The target is a DUF4288 domain-containing protein from Bacteroidota.

Target sequence: MYWFVAKIVYQIICGKGEHLPQFDEQLRLISAINKQEAWKKALQIGEQEQYAFKNQREELVEWRFINVPELYTLDDLKDGMELYSRVEEPENASSYVALLQMKAAQLQSQKSFELNV

Starting minibinder: MSVREKAEALLAEVQSGELSAEEISAKAAEFFNEYGKQARKGNYPPSFLQNGGLSEELIRDAASRLLYKFLEELQ

Computed backbone of the complex, before any changes:
Amino acid sequence: MYWFVAKIVYQIICGKGEHLPQFDEQLRLISAINKQEAWKKALQIGEQEQYAFKNQREELVEWRFINVPELYTLDDLKDGMELYSRVEEPENASSYVALLQMKAAQLQSQKSFELNV
Amino acid sequence: MSVREKAEALLAEVQSGELSAEEISAKAAEFFNEYGKQARKGNYPPSFLQNGGLSEELIRDAASRLLYKFLEELQ
Repeated sequence: MYWFVAKIVYQIICGKGEHLPQFDEQLRLISAINKQEAWKKALQIGEQEQYAFKNQREELVEWRFINVPELYTLDDLKDGMELYSRVEEPENASSYVALLQMKAAQLQSQKSFELNV
Repeated sequence: MSVREKAEALLAEVQSGELSAEEISAKAAEFFNEYGKQARKGNYPPSFLQNGGLSEELIRDAASRLLYKFLEELQ
């Protein structure tokens, strides 16, 4: 029995879809005997966890499963191991860095960082 | 209040349209950090609720989805 990380992607569609494209990229842990079985499990999760509901304007909001574009094998967990890596080529470095800094600041403001209070 | 009642109250508040994106994100993150593991399928990750730059409507829809799924999976 081995562990895998799967990227499962949904498209978010509200009403007639007359909005900017929206996607939800999720990383999921999967246990399986091999990579082929992990891939089958990831596809099954993607299909089974499609979801729809009506918002306050009575419009249908849908998470529509697209596919599983990435699947990685995990070794035994070790402190500091590389779990996932992605190389980016954004069009604007300043905007990319500013967003990263904002996310880091938001992370540091969480109540969980006040564990010694 | 029970966890079910707390989730239902938060969902109604989120769906009311009266909360800002920041308020939705904070309330949902607090709820799932405290109660998320009580769902049968385990923790709900709140990380996307901390993303800046997303529209209020998208954050409302994403939080609504998590709360609906939590209520379906709560024992």

All structures were generated by modelling, and the effects on binding were predicted from them rather than measured.

The first step made binder substitutions L58F and R65K, and computed binding went down sharply. L58 had packed against target I12 and Q22, while R65 had formed a salt bridge with target D24 and rested on W63. The variant could not be placed reliably, leaving it unclear whether the bulkier ring or the loss of arginine's flat tip mattered more. The starting design remained the parent.

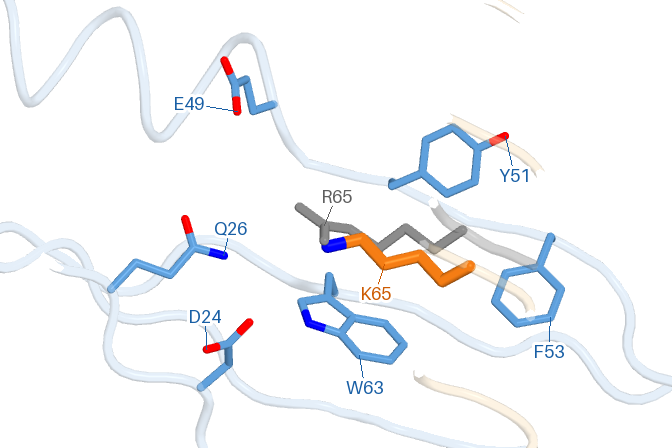
R65K near target D24 and W63, with the old side chain gray, the new one orange and target residues blue. Each close-up shows one of several predicted models, with close polar atoms joined by dashes; a bond that most other predictions lack is treated as absent in the text.

Q50N with E57Q was predicted to boost binding. The binder shifted, and N50 settled against target K103. Q57 replaced a salt bridge to target R57 with hydrogen bonds to both Q56 and R57, while binder G17 lost its backbone bond to Q56. A neutral amide can donate and accept hydrogen bonds, which may suit this polar loop. Both substitutions were carried forward.

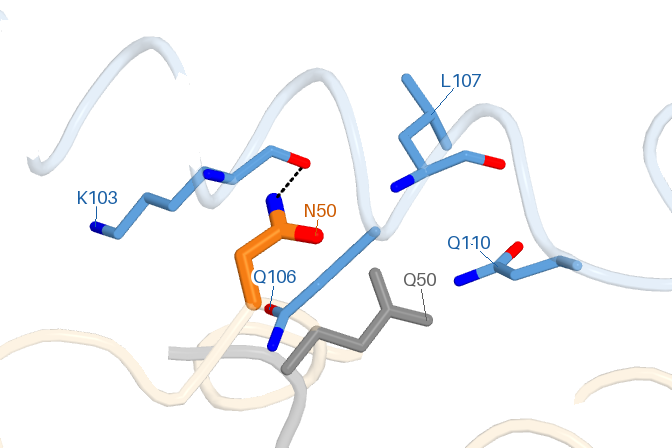
Q50N beside target K103 and Q106.

The calculation favored the next pair, R65Y and K69I. Y65 gave up the salt bridge to target D24 but escaped the like charge of R28, packed against Y51, F53 and W63, and hydrogen-bonded to the E49 backbone. I69 traded a salt bridge with target E49 for packing against it, still touching Y51. Covering this aromatic patch plausibly outweighed the lost charge pairs, although contacts also changed elsewhere. This variant became the parent.

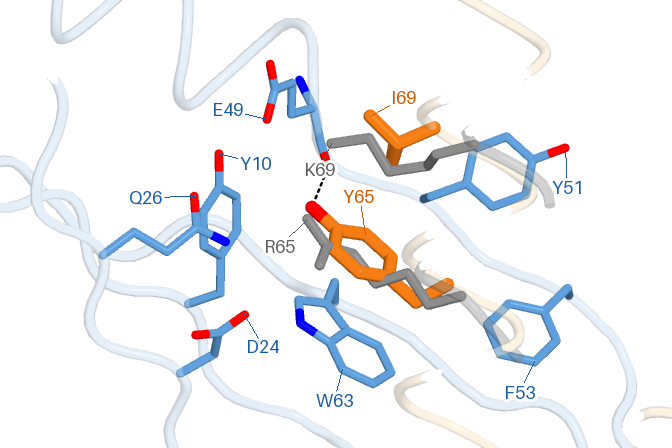
R65Y and K69I facing target E49, Y51, F53 and W63.

K41Q, R60Y and E73K together were predicted to diminish binding. K73 turned a likely repulsion from target E49 into a salt bridge, and Y60 touched target Q56 as the arginine had. However, Q41 largely withdrew from target R28, and binder Q15 lost its hydrogen bond to the target K54 backbone. Better charge matching was evidently not enough, and the parent was retained.

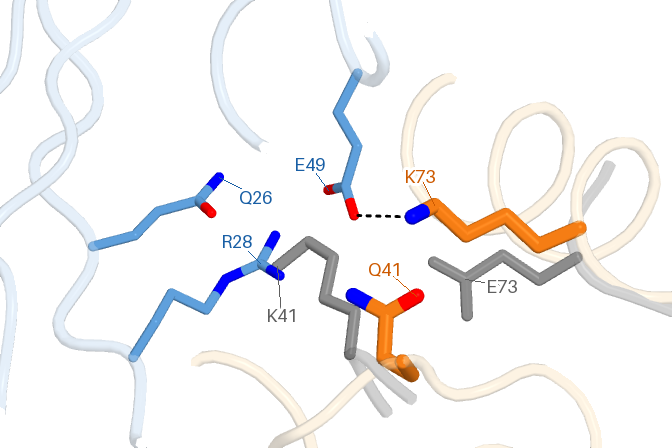
K41Q and E73K near target R28 and E49.

With N50L, Y65R and Y68D, computed binding fell steeply, and no dependable complex emerged. N50 had been marginal, but the two binder tyrosines had both covered target Y51 and F53. Replacing them with charged groups probably stripped that patch of its nonpolar partners.

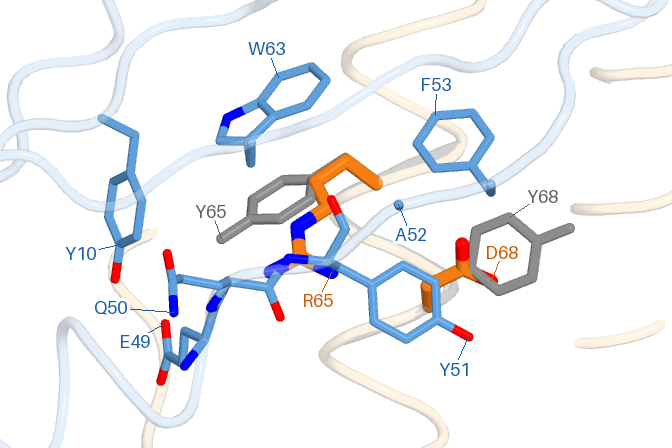
Y65R and Y68D by target Y51, F53 and W63, overlaid on the parent's pose.

Q15P, D61N and Y68A were strongly disfavored by the calculation, which again found no convincing arrangement. In the parent, Q15 bonded to the target K54 backbone, D61 lay against target V61, and Y68 covered target Y51 and F53. Proline cannot make glutamine's hydrogen bond and alanine offers little surface, so even the modest D61N could not be judged separately.

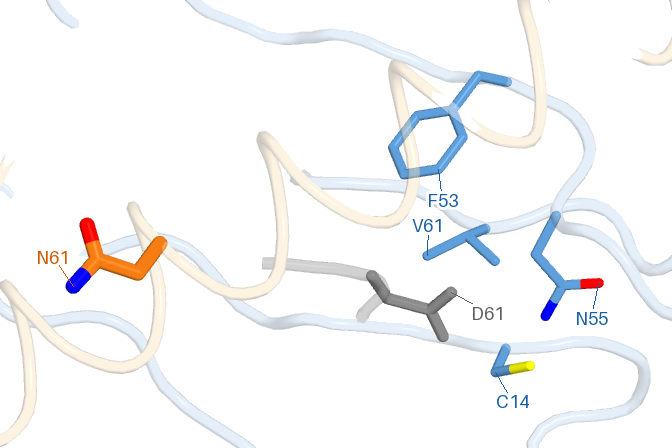
D61N near target N55 and V61, overlaid on the parent's pose.

The next step, K41R with Y65L and I69V, was predicted to diminish binding greatly. The binder's position became uncertain. R41 retained a positive charge at a site neighboring target R28, while L65 and V69 were smaller than the residues that had packed on target Y51. Leucine also lacked the hydroxyl for bonding to target E49, suggesting that hydrophobicity alone was insufficient.

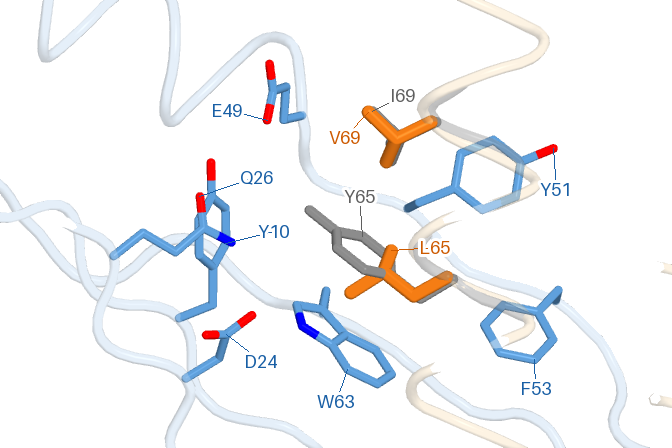
Y65L and I69V by target E49, Y51 and W63, overlaid on the parent's pose.

Computed binding also dropped far below the parent's with N33L, N51H and L58R. Both binder asparagines had only grazed the target, whereas L58 fitted against target I12 and Q22. A long, charged arginine there was the likeliest problem, though the modelled complex was too uncertain to confirm it.

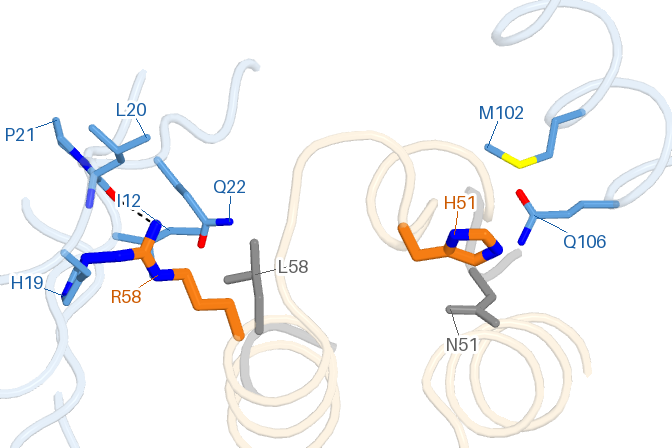
L58R and N51H with target I12, Q22 and Q106.

The calculation heavily disfavored N51T, G53F and L58S. Neither T51 nor F53 of the binder made a consistent contact. S58 hydrogen-bonded to target Q22 but no longer packed on I12, so a small polar group seemed a poor exchange for leucine. Replacing glycine may also have strained the binder's loop.

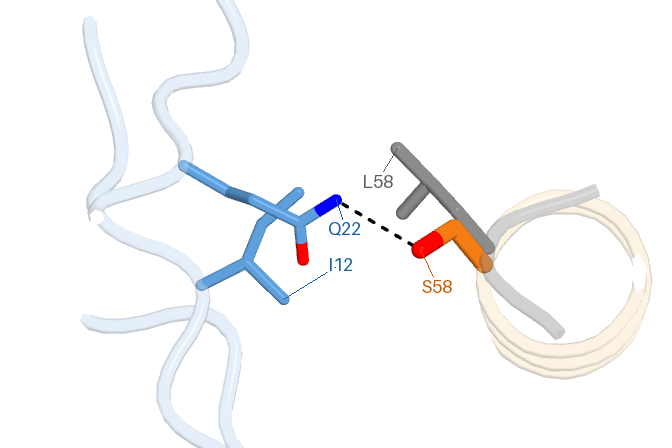
L58S beside target I12 and Q22.

Combining N50E with Y65R sent computed binding down. E50 reached target K103, and R65 recovered the salt bridge to target D24. Yet the arginine again lay near target R28 and lacked tyrosine's contacts with Y51 and the E49 backbone. These losses apparently outweighed the restored charge pair, and the parent kept its tyrosine.

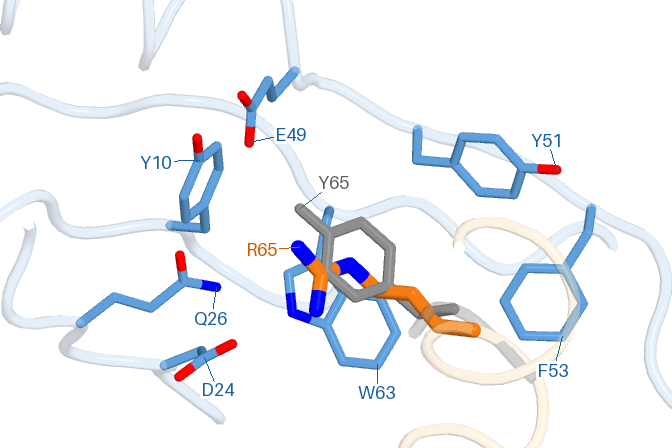
Y65R among target D24, Y51, F53 and W63.

When Y65R was instead accompanied by N50H and N51S, it was predicted to diminish binding severely. H50 hydrogen-bonded to target Q110, while S51 stayed peripheral. This time R65 preserved the bond to the target E49 backbone, but it still missed Y51, and binder I69 lost contact with E49. The contacts did not explain why the decline was so large.

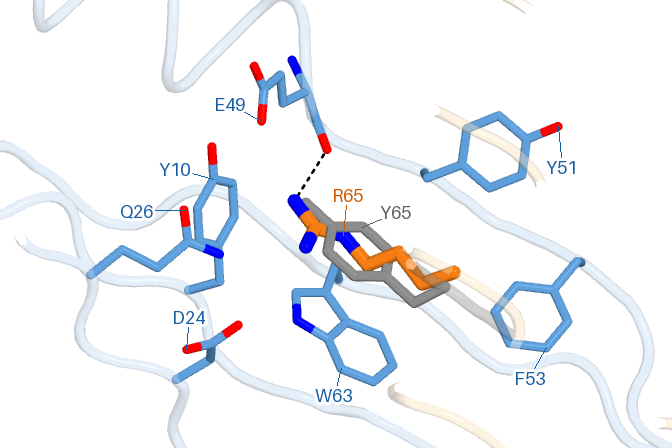
Y65R near target E49, Y51 and W63.

For G52I, L66Y and E72N, computed binding went up. Where glycine had hardly reached the target, I52 packed against L99, M102, K103 and Q106 on a target helix. Y66 hydrogen-bonded to target D24 and Q26, whereas leucine had made no lasting contact. N72 loosened its hold on target Y51. Either newly engaged site could have supplied the gain, and all three substitutions passed into the new parent.

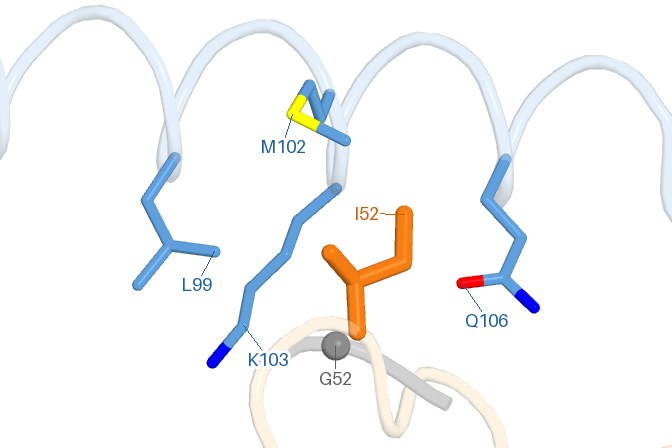
G52I against target L99, M102, K103 and Q106.

K41W, Q57V and D61L were strongly disfavored, yielding no trustworthy complex. K41 had by now hydrogen-bonded to target Q26, Q57 bonded to target Q56 and R57, and D61 packed on target V61 and W63. Making all three hydrophobic probably sacrificed polar interactions that extra bulk could not replace.

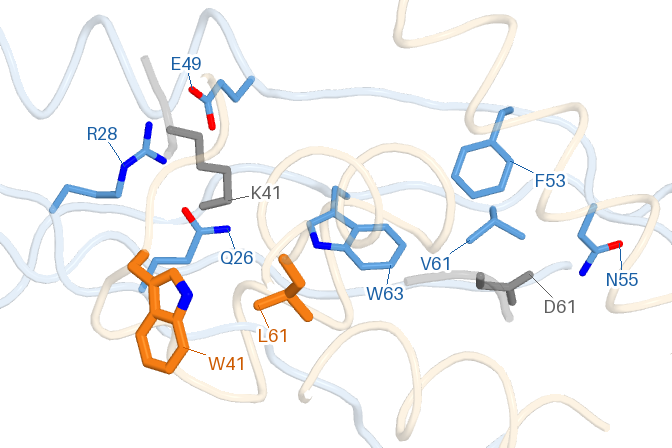
D61L and K41W with target Q26, R28, V61 and W63, overlaid on the parent's pose.

A large fall in computed binding followed S64F, Y65K and N72M. K65 paired with target D24 and still touched the aromatic patch, but lost the bond to the E49 backbone. M72 made no stable contact. F64 lay on target F53, as serine had, while binder Y68 lost that contact, hinting that the added ring crowded its neighbor.

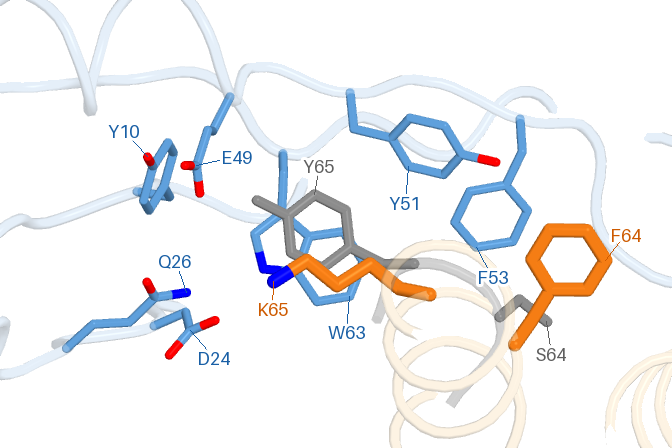
Y65K and S64F by target D24, F53 and W63.

Q15N, N51F and Y65I were predicted to diminish binding drastically, and the binding mode was unresolved. N51 had contributed little direct contact, but shortening Q15 may have put the target K54 backbone out of reach. Isoleucine could reproduce neither the broad ring of Y65 nor its hydrogen bond.

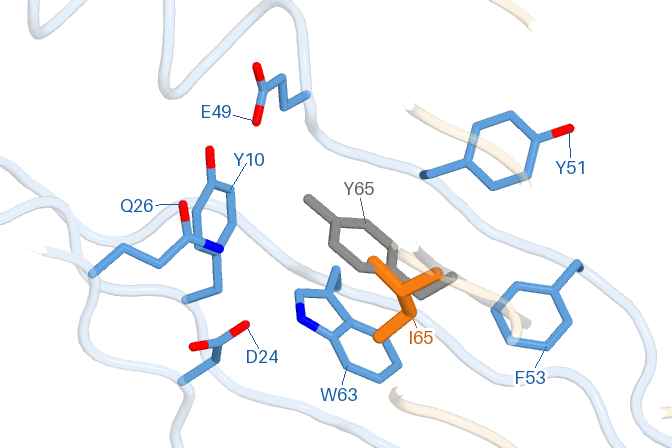
Y65I by target Y51, F53 and W63, overlaid on the parent's pose.

The set K37D, S47G and N50R was favored by the calculation. Binder positions 37 and 47 had no steady contacts before or after, and R50 merely brushed target Q106, giving up asparagine's bond to the K103 backbone. Elsewhere, binder K41 no longer lay close to the like charge of target R28, and binder E73 packed on target E49. The gain may have been indirect, since the substituted residues' contacts did not explain it. The variant became the parent.

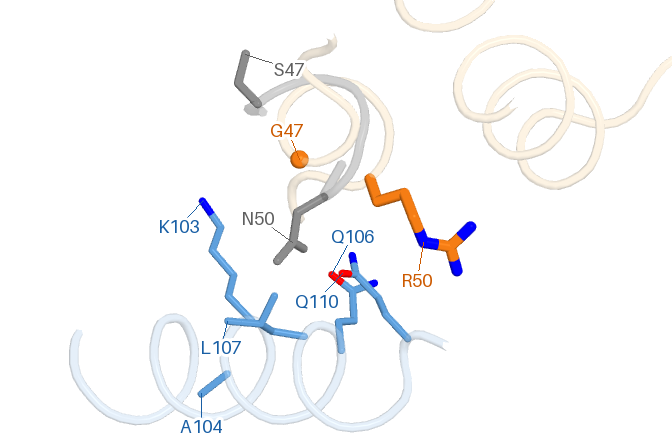
N50R and S47G near target K103 and Q106.

N51L, L58I and E73L brought computed binding down sharply, with no reliable placement of the binder. N51 had been free of the target, and E73 had touched target E49 despite their like charges. Isoleucine branches nearer the backbone than leucine and may have fitted target I12 and Q22 poorly, although its effect was not isolated.

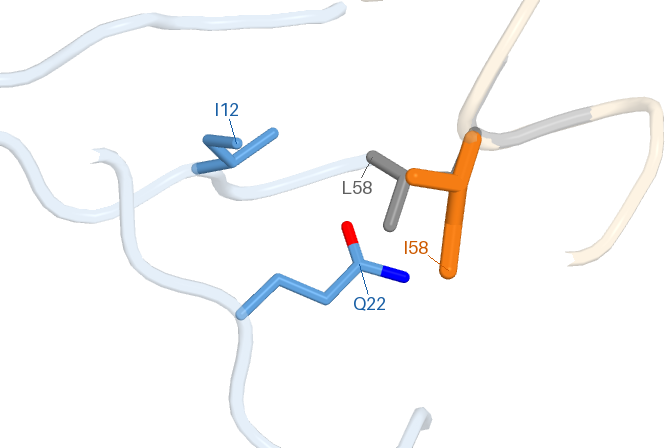
L58I beside target I12 and Q22, overlaid on the parent's pose.

Q57A, S64E and Y68F were predicted to diminish binding substantially. F68 still covered target Y51 and F53, and E64 still touched F53. A57, however, lost the hydrogen bonds to target Q56 and R57. The binder shifted, and its Q15 and R60 let go of target K54 and Q56, suggesting that this edge had lost an anchor.

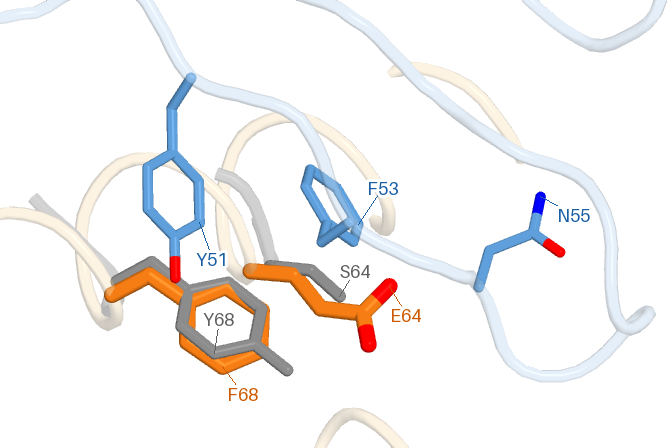
Y68F and S64E beside target Y51, F53 and N55.

The best design was therefore the parent obtained with K37D, S47G and N50R, which also retained G52I, E57Q, R65Y, L66Y, K69I and E72N. Its interface was modelled with confidence, and its predicted binding was far better than the starting design's.

Final sequence: MSVREKAEALLAEVQSGELSAEEISAKAAEFFNEYGDQARKGNYPPGFLRNIGLSEQLIRDAASYYLYIFLNELQ

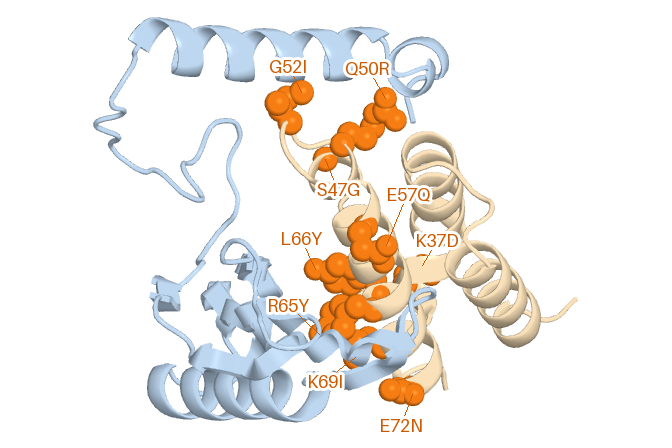
The final complex, with the target pale blue, the binder pale orange and side chains differing from the start as orange spheres.

Because substitutions came in groups, individual preferences remained inferences. The predictions chiefly favored covering target Y51, F53 and W63 with the binder's fourth helix, using tyrosines at 65 and 68, isoleucine at 69 and small residues at 62 and 64. Nonpolar support came from L58 against target I12 and Q22, I52 against target L99 and M102, and the side chain of D61 against target V61.

Around this core, the predictions favored hydrogen bonds from Q57 to target Q56 and R57, Q15 to the target K54 backbone, and Y66 to target D24 and Q26. Binder R40 added a salt bridge to target E49. They disfavored combinations that replaced L58, put charged or aliphatic residues in place of Y65, removed the ring at 68, or made position 57 nonpolar. An added salt bridge did not by itself ensure better computed binding.